The target is RelE, the toxin of a bacterial toxin–antitoxin addiction module. The site considered here is a surface of beta strands, bordered by helices and loops, that mixes hydrophobic and charged side chains.

Target sequence: MTYRILYTEEAARRIGKLDKAVKERVGKAIKKLSEQPELGKRLTGLLSDRWSYRVGDWRILYKVKKNEVLILILTVGHRREVYDL

Starting nanobody: EVQLVESGGGLVQAGGSLRLFCAASGFTLSKYDVAWLRQAPGKRREWVAYIFSDGRTVYADSVRDRFTISRDNAKNTVSLQMNSLKPEDTAIYFCAAQRPNDDGYIYYLGGFDHWGQGTQVTVSS

The predicted pose of the binder on its target:
């Protein structure tokens, strides 16, 4: 079952700033997530269903909405920015 | 001519309700995905609700269970029912429409083809 991928404006903006090679890797990772949304790591967060998927030094932060068969991509960033901001 | 026009904004007390309408002319809205977005003073524009052309809906966490997006294809409109309004909901509300992606699974919350001019919603305490 393939999930629909919905990008926030923030996520689209950050992806647009990536180097071409990184953008391609991130794009491929998001396609994998559309087929297997639980490939990422579920984050600690009592009130949110947030996940993180690793692509080299970059992280994709996302939510899985199972009932809607949808993934919401919240942001993409360097691992230091996503975790340690 | 192609237009989206919002209506239904106004002043309402906290706890109250409003219904916003988004009417399309010059194109068939049922073929589009439609979003409501809002912008409060000094803030970035944020999405609040999205309805796919196939009728599926998704909401921002801040409005989940209070707002309902729906479409009426016969009237070429989309609406936003806003219940249990809070002062934090005060903003200019925009409707926006985008064509579904040909891939069928990749969509952008900021890549809209058509935008309305916005309608003011003010929630007083």
């Amino acid at each position: 079952m393939t999930y629909r991928i919905l990008y926030t404006e923030e996520a689209a903006r950050r992806i647009g700033k990536l180097d071409k090679a990184v953008k391609e890797r991130v794009g491929k990772a998001i396609k994998k997530l559309s087929e297997q949304p639980e490939l990422g790591k579920r984050l600690t967060g009592l009130l949110s269903d947030r996940w993180s998927y690793r692509v080299g030094d970059w992280r994709i932060l996302y939510k899985v909405k199972k009932n809607e068969v949808l993934i919401l991509i919240l942001t993409v960033g360097h691992r230091r920015e996503v975790y340690d901001l | 001519e192609v237009q989206l026009v919002e209506s239904g904004g106004g002043l309402v007390q906290a706890g109250g309700s409003l219904r916003l309408f988004c009417a399309a002319s010059g194109f068939t809205l049922s073929k589009y995905d439609v979003a409501w977005l809002r912008q409060a003073p000094g803030k970035r524009r944020e999405w609040v609700a999205y309805i796919f052309s196939d009728g599926r809906t998704v909401y921002a966490d801040s409005v989940r269970d209070r707002f309902t997006i729906s479409r009426d294809n016969a009237k070429n409109t989309v609406s936003l029912q806003m219940n249990s309004l809070k002062p934090e909901d005060t903003a200019i509300y925009f409707c926006a429409a985008q064509r579904p992606n040909d891939d069928g699974y990749i969509y952008y919350l900021g890549g809209f083809d058509h935008w309305g001019q916005g309608t003011q919603v003010t929630v007083s305490s």

Every structure and every verdict on binding here comes from computation, with nothing measured in the lab. Swaps are always in the binder, and residues are numbered sequentially along each chain, without an antibody numbering scheme.

## Round 1

What does Y107N/L109F do in CDR3, the nanobody's third binding loop?

Computed binding goes down. One position trades a ring for a small amide while the other gains a ring. Neither this variant nor the start can be placed reliably on RelE, so contacts offer no explanation.

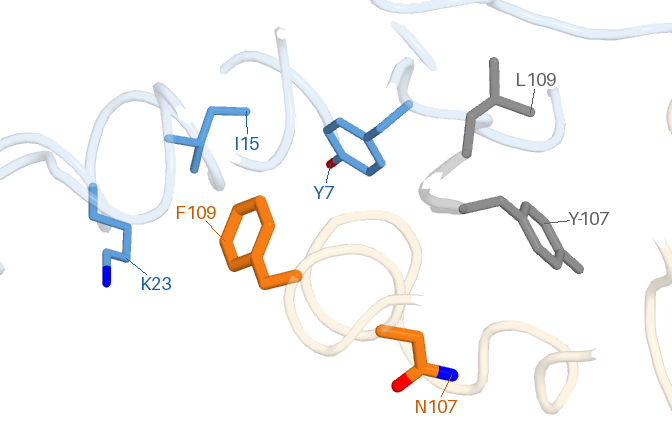
Y107N/L109F, with the old binder laid onto the new pose, showing old side chains in gray, new ones in orange and target Y7, I15 and K23 in blue. Each close-up shows one of several predicted models, with close polar atoms joined by dashes; a bond that most other predictions lack is treated as absent in the text.

## Round 2

How does I106P/L109I fare in the same loop?

The modelled interaction gets weaker than at the start. Proline restricts the backbone and isoleucine branches close to it, but with no trustworthy pose the cause stays unknown.

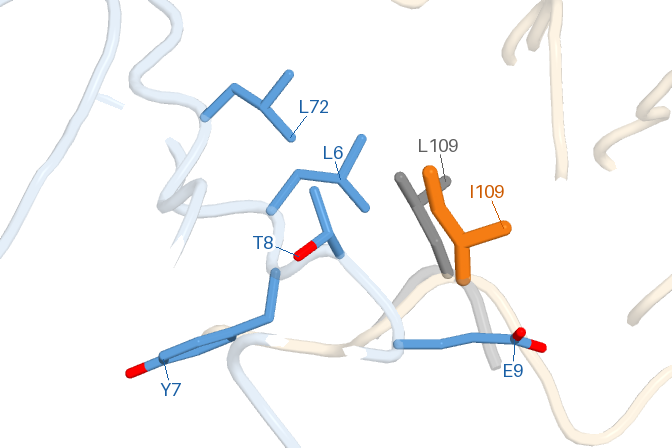
L109I with target L6, Y7, T8, E9 and L72.

## Round 3

What happens with D102P/I106S, also in CDR3?

Computed binding goes up sharply, and both swaps are carried forward in the best design so far. A defined pose emerges, although binder P102 makes no lasting contact and S106 only grazes target I5 and Y7. Nearby, binder Y105, Y107 and L109 hydrogen-bond to that target strand, backbone to backbone. The swaps may favor a loop shape suited to this pairing, though neither is tested alone.

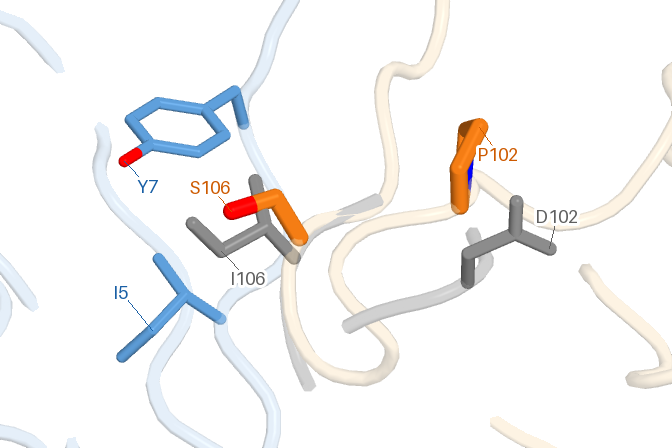
D102P/I106S with target I5 and Y7.

## Round 4

What comes of the smaller side chains in Y107V/L109A?

The modelled interaction gets much weaker, and the pose becomes uncertain. Before the swaps, binder Y107 rests against target R4 and L6, and binder L109 against target L6, Y7 and T8. Valine and alanine probably cover too little of that surface.

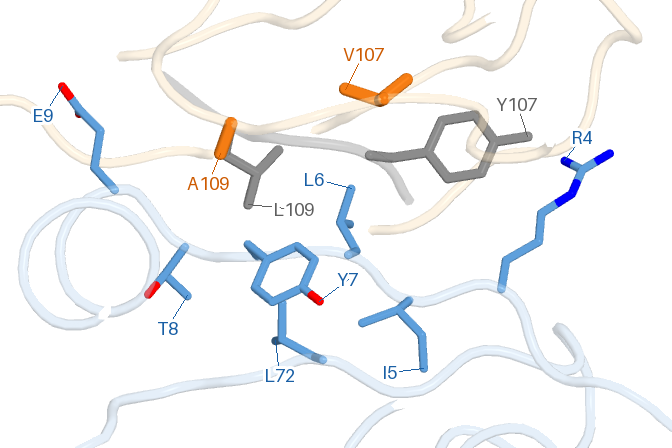
Y107V/L109A laid onto the earlier design's pose, with target R4 through E9 and L72.

## Round 5

How about the larger side chains of S106Y/Y107W?

They are expected to hurt badly, and no dependable pose remains. Tyrosine adds bulk where serine skims target I5 and Y7, while tryptophan may fit poorly over target R4 and L6. Either could disturb the backbone pairing.

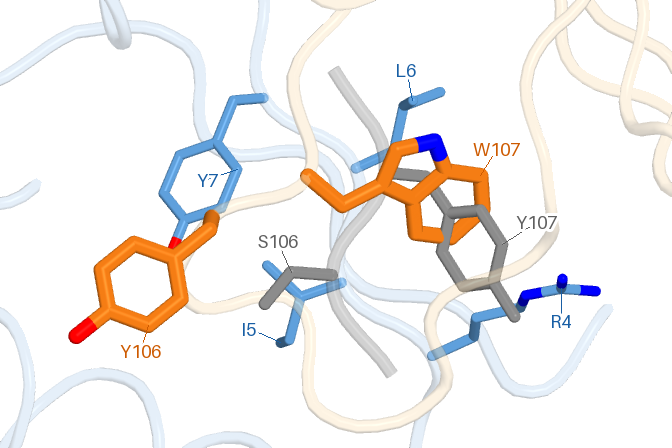
S106Y/Y107W with target R4, I5, L6 and Y7.

## Round 6

What does F52L/Y108W do across CDR2 and CDR3?

Computed binding goes down steeply. Binder L52 still meets target R4 but lacks phenylalanine's contact with target L70, while binder W108 stays on target Y7. Elsewhere, binder Y105 loses its backbone hydrogen bond and packing with target I5, and binder L109 leaves target T8, suggesting that CDR3 shifts.

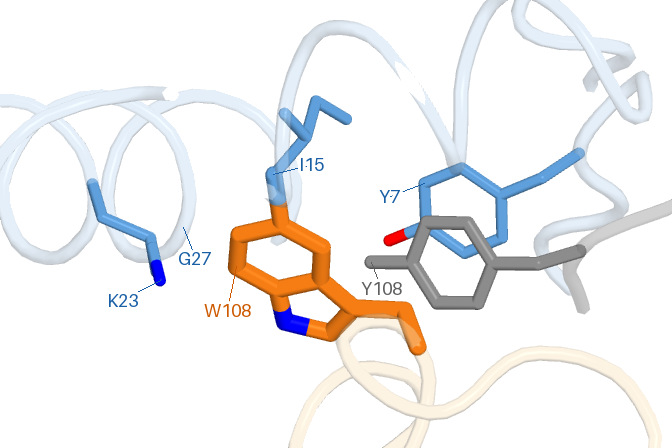
Y108W, with the old binder laid onto the new pose, and target Y7, I15, K23 and G27.

## Round 7

Where does Y50F/Y108L lead?

The modelled interaction gets weaker. In CDR2, F50 keeps the contact with target L6, which binder F52 now joins, and binder L108 still lies against target Y7. Both swaps remove a hydroxyl and one removes a ring, but the contacts do not explain the decline.

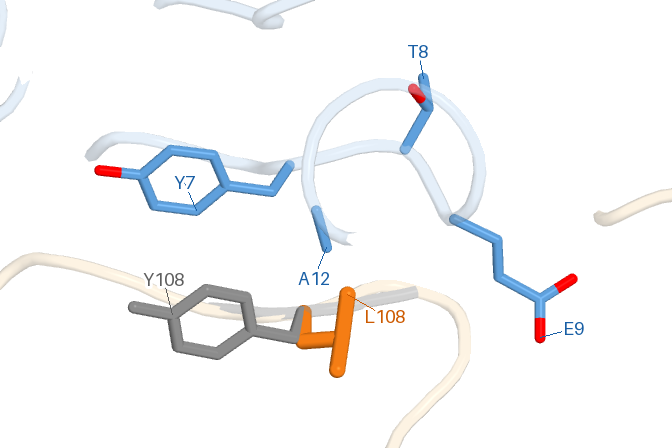
Y108L with target Y7, T8, E9 and A12.

## Round 8

What is the effect of V58L/Y107F?

Computed binding goes far down, leaving no reliable pose. V58 in CDR2 sits against target K65 and L70, where a longer leucine might crowd. Binder position 107 loses only its hydroxyl, and the two effects cannot be separated.

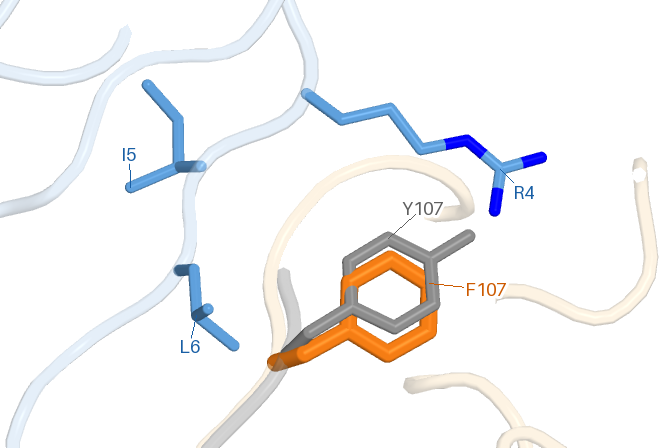
Y107F with target R4, I5 and L6.

## Round 9

How does CDR3 respond to Y105G/Y107R?

The pair is expected to hurt greatly, and the binder's placement becomes unclear. Both original tyrosines hydrogen-bond through their backbones to target I5. Glycine may loosen that stretch, while arginine brings positive charge toward target R4.

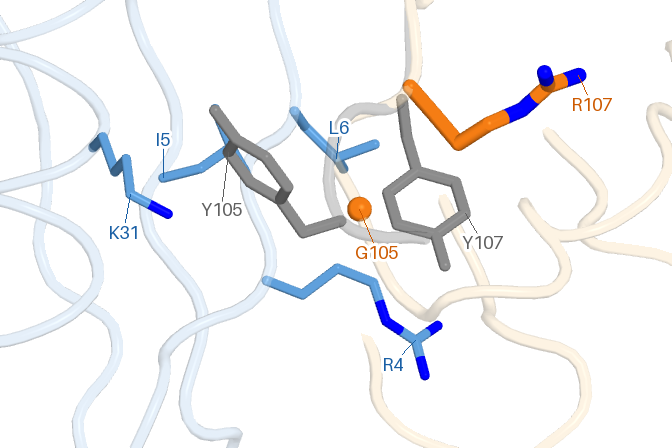
Y105G/Y107R with target R4, I5, L6 and K31.

## Round 10

What follows from S106F/Y107D?

The modelled interaction gets far weaker, with no convincing pose. Aspartate could in principle pair with target R4, but it offers little surface to cover target L6. Phenylalanine's bulk at binder position 106 may also contribute.

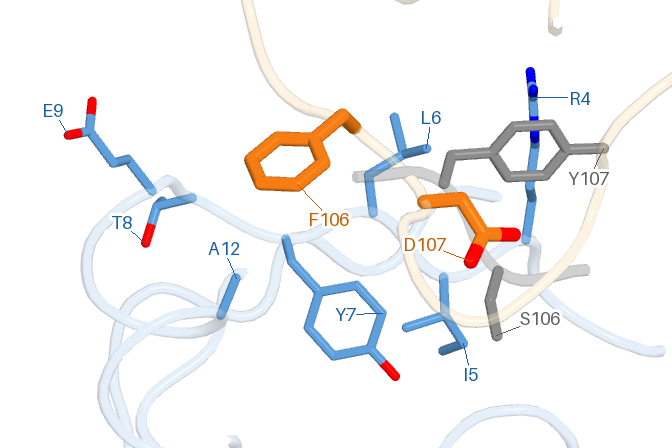
S106F/Y107D with target R4 through E9 and A12.

## Round 11

What does S106D/Y108I change?

Computed binding goes down a long way. Binder D106 brushes target I5 and Y7 as serine does, but binder position 108 exchanges target Y7 for A12. Losing contact between aromatic rings, or placing a charge beside hydrophobic residues, could account for the drop.

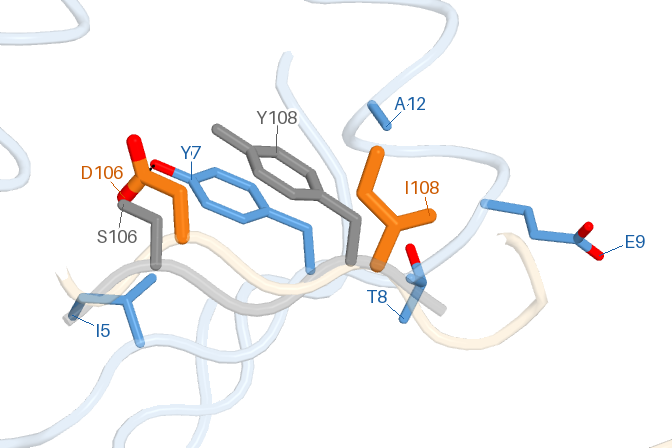
S106D/Y108I with target I5, Y7, T8, E9 and A12.

## Round 12

How does Y50M/Y107W turn out?

It is expected to hurt severely, and the pose is no longer well defined. Both replaced tyrosines lie against target L6, so flexible methionine and broad tryptophan may spoil the fit around that leucine.

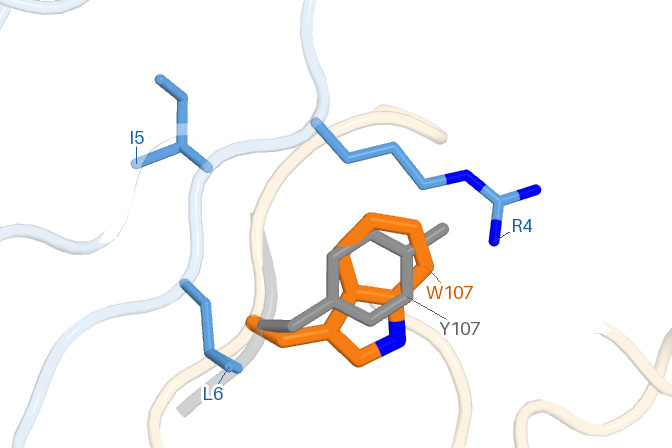
Y107W with target R4, I5 and L6.

## Round 13

What if CDR2 and CDR3 trade residues through R56Y/Y107R?

The modelled interaction gets weaker. Binder Y56 removes a positive charge near target R4, keeps the hydrogen bond to target E68's backbone, and adds packing on E68 and a bond to target V69's backbone. Binder R107 retains the strand pairing and contact with target L6, but no longer covers R4. That loss may outweigh the gains.

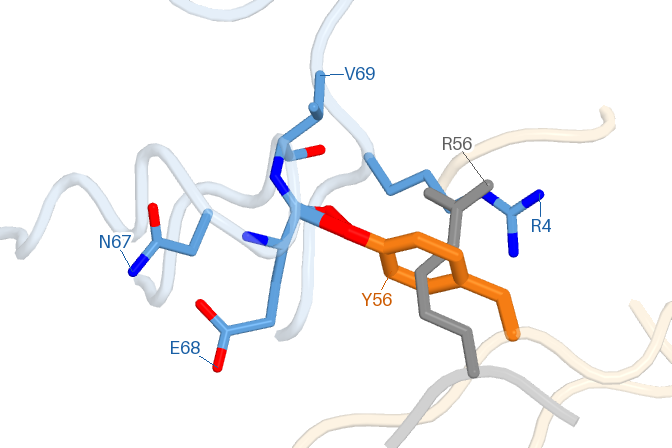
R56Y with target R4, N67, E68 and V69.

## Round 14

What do the two phenylalanines of Y107F/L109F bring?

Computed binding goes down heavily, and the binder cannot be placed with confidence. Both positions pair with the backbone of target Y7 before the swaps. The missing hydroxyl at 107 or the wider side chain at 109 may upset that arrangement.

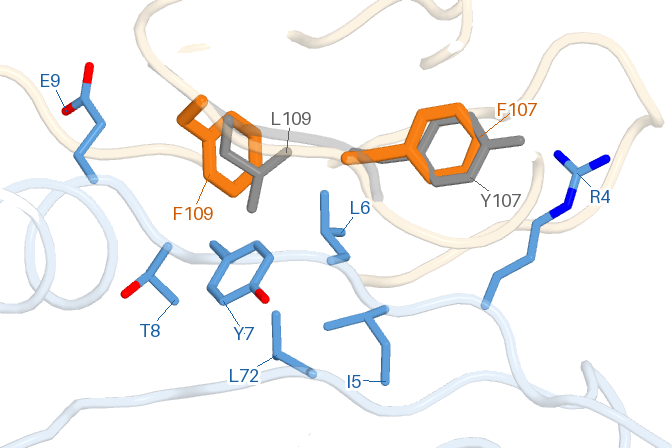
Y107F/L109F with target R4 through E9 and L72.

## Round 15

How does S106I/Y108F compare with the best design so far?

It is expected to hurt, so the round 3 design stays. The restored binder I106 leans on target Y7, and binder F108 reaches both target Y7 and A12. These added contacts do not explain the decline, though isoleucine may suit the loop's shape less well than serine.

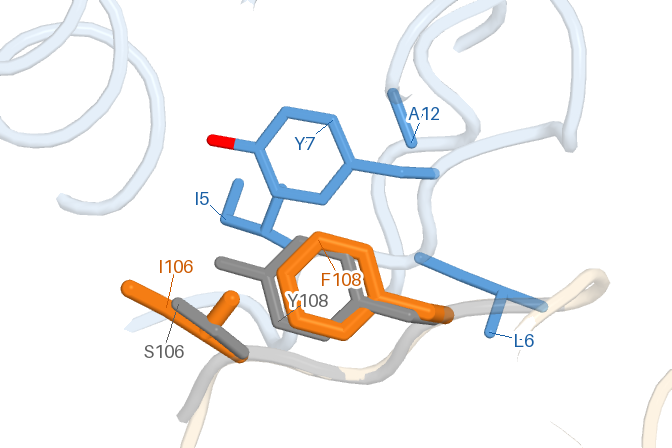
S106I/Y108F with target I5, L6, Y7 and A12.

## Round 16

What happens with N101P/Y108F?

The modelled interaction gets stronger, and both swaps are kept. Binder F108 again touches target Y7 and A12, a good match for a nonpolar ring. Binder P101 has no consistent contact and may stiffen CDR3. Since Y108F also appears in round 15, the difference lies at positions 101 and 106, and its own contribution remains unknown.

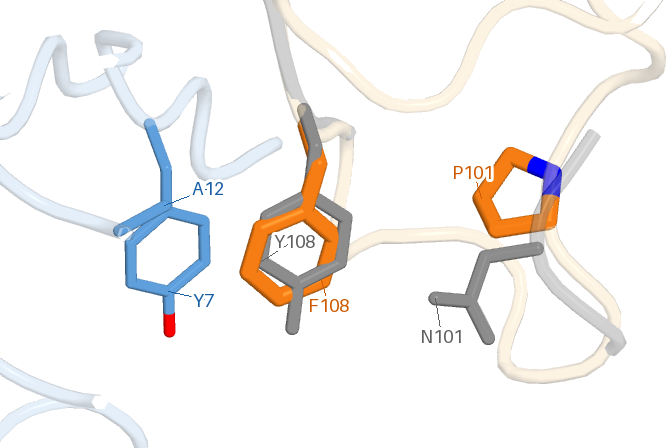
N101P/Y108F with target Y7 and A12.

## The resulting design

The best design overall comes from round 16 and carries N101P/D102P/I106S/Y108F. Its computed binding is far above the start's, and its interface is predicted with moderate confidence.

Final sequence: EVQLVESGGGLVQAGGSLRLFCAASGFTLSKYDVAWLRQAPGKRREWVAYIFSDGRTVYADSVRDRFTISRDNAKNTVSLQMNSLKPEDTAIYFCAAQRPPPDGYSYFLGGFDHWGQGTQVTVSS

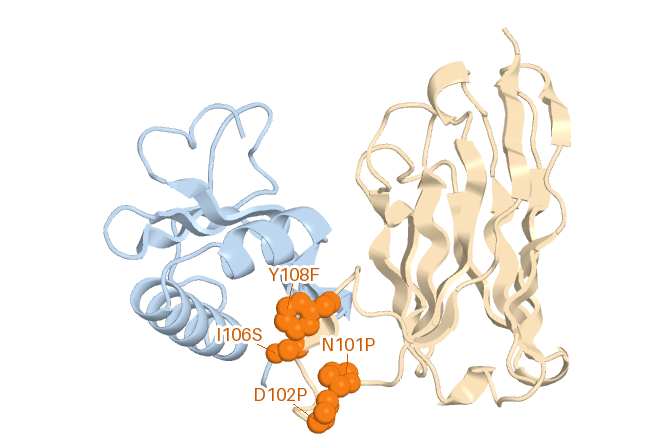
The whole final complex, with the target pale blue, the binder pale orange and side chains that differ from the start as orange spheres.

## What does RelE want from a binder?

The predictions favor a CDR3 that runs alongside the target strand, with binder Y105, Y107 and L109 bonding to the backbone at target I5 and Y7. They favor tyrosine at 107 over target R4 and L6, phenylalanine at 108 against target Y7 and A12, and leucine at 109. Prolines at 101 and 102 and a small serine at 106 may shape the loop.

In CDR2, aromatic Y50 and F52 and compact V58 cover target L6, R4, L70 and K65, while binder R56 bonds to the backbone of target E68. Framework W47 meets target L72, and binder R45, D54 and D61 form salt bridges with target E9, R4 and K63 respectively, although no round tests these four.

The predictions argue against replacing binder Y107 or L109, putting bulk or negative charge at 106, using aliphatic residues or tryptophan at 108, and altering the CDR2 side chains at 50, 52, 56 or 58. Because every swap comes paired with another, these cautions describe patterns and cannot be pinned on single residues.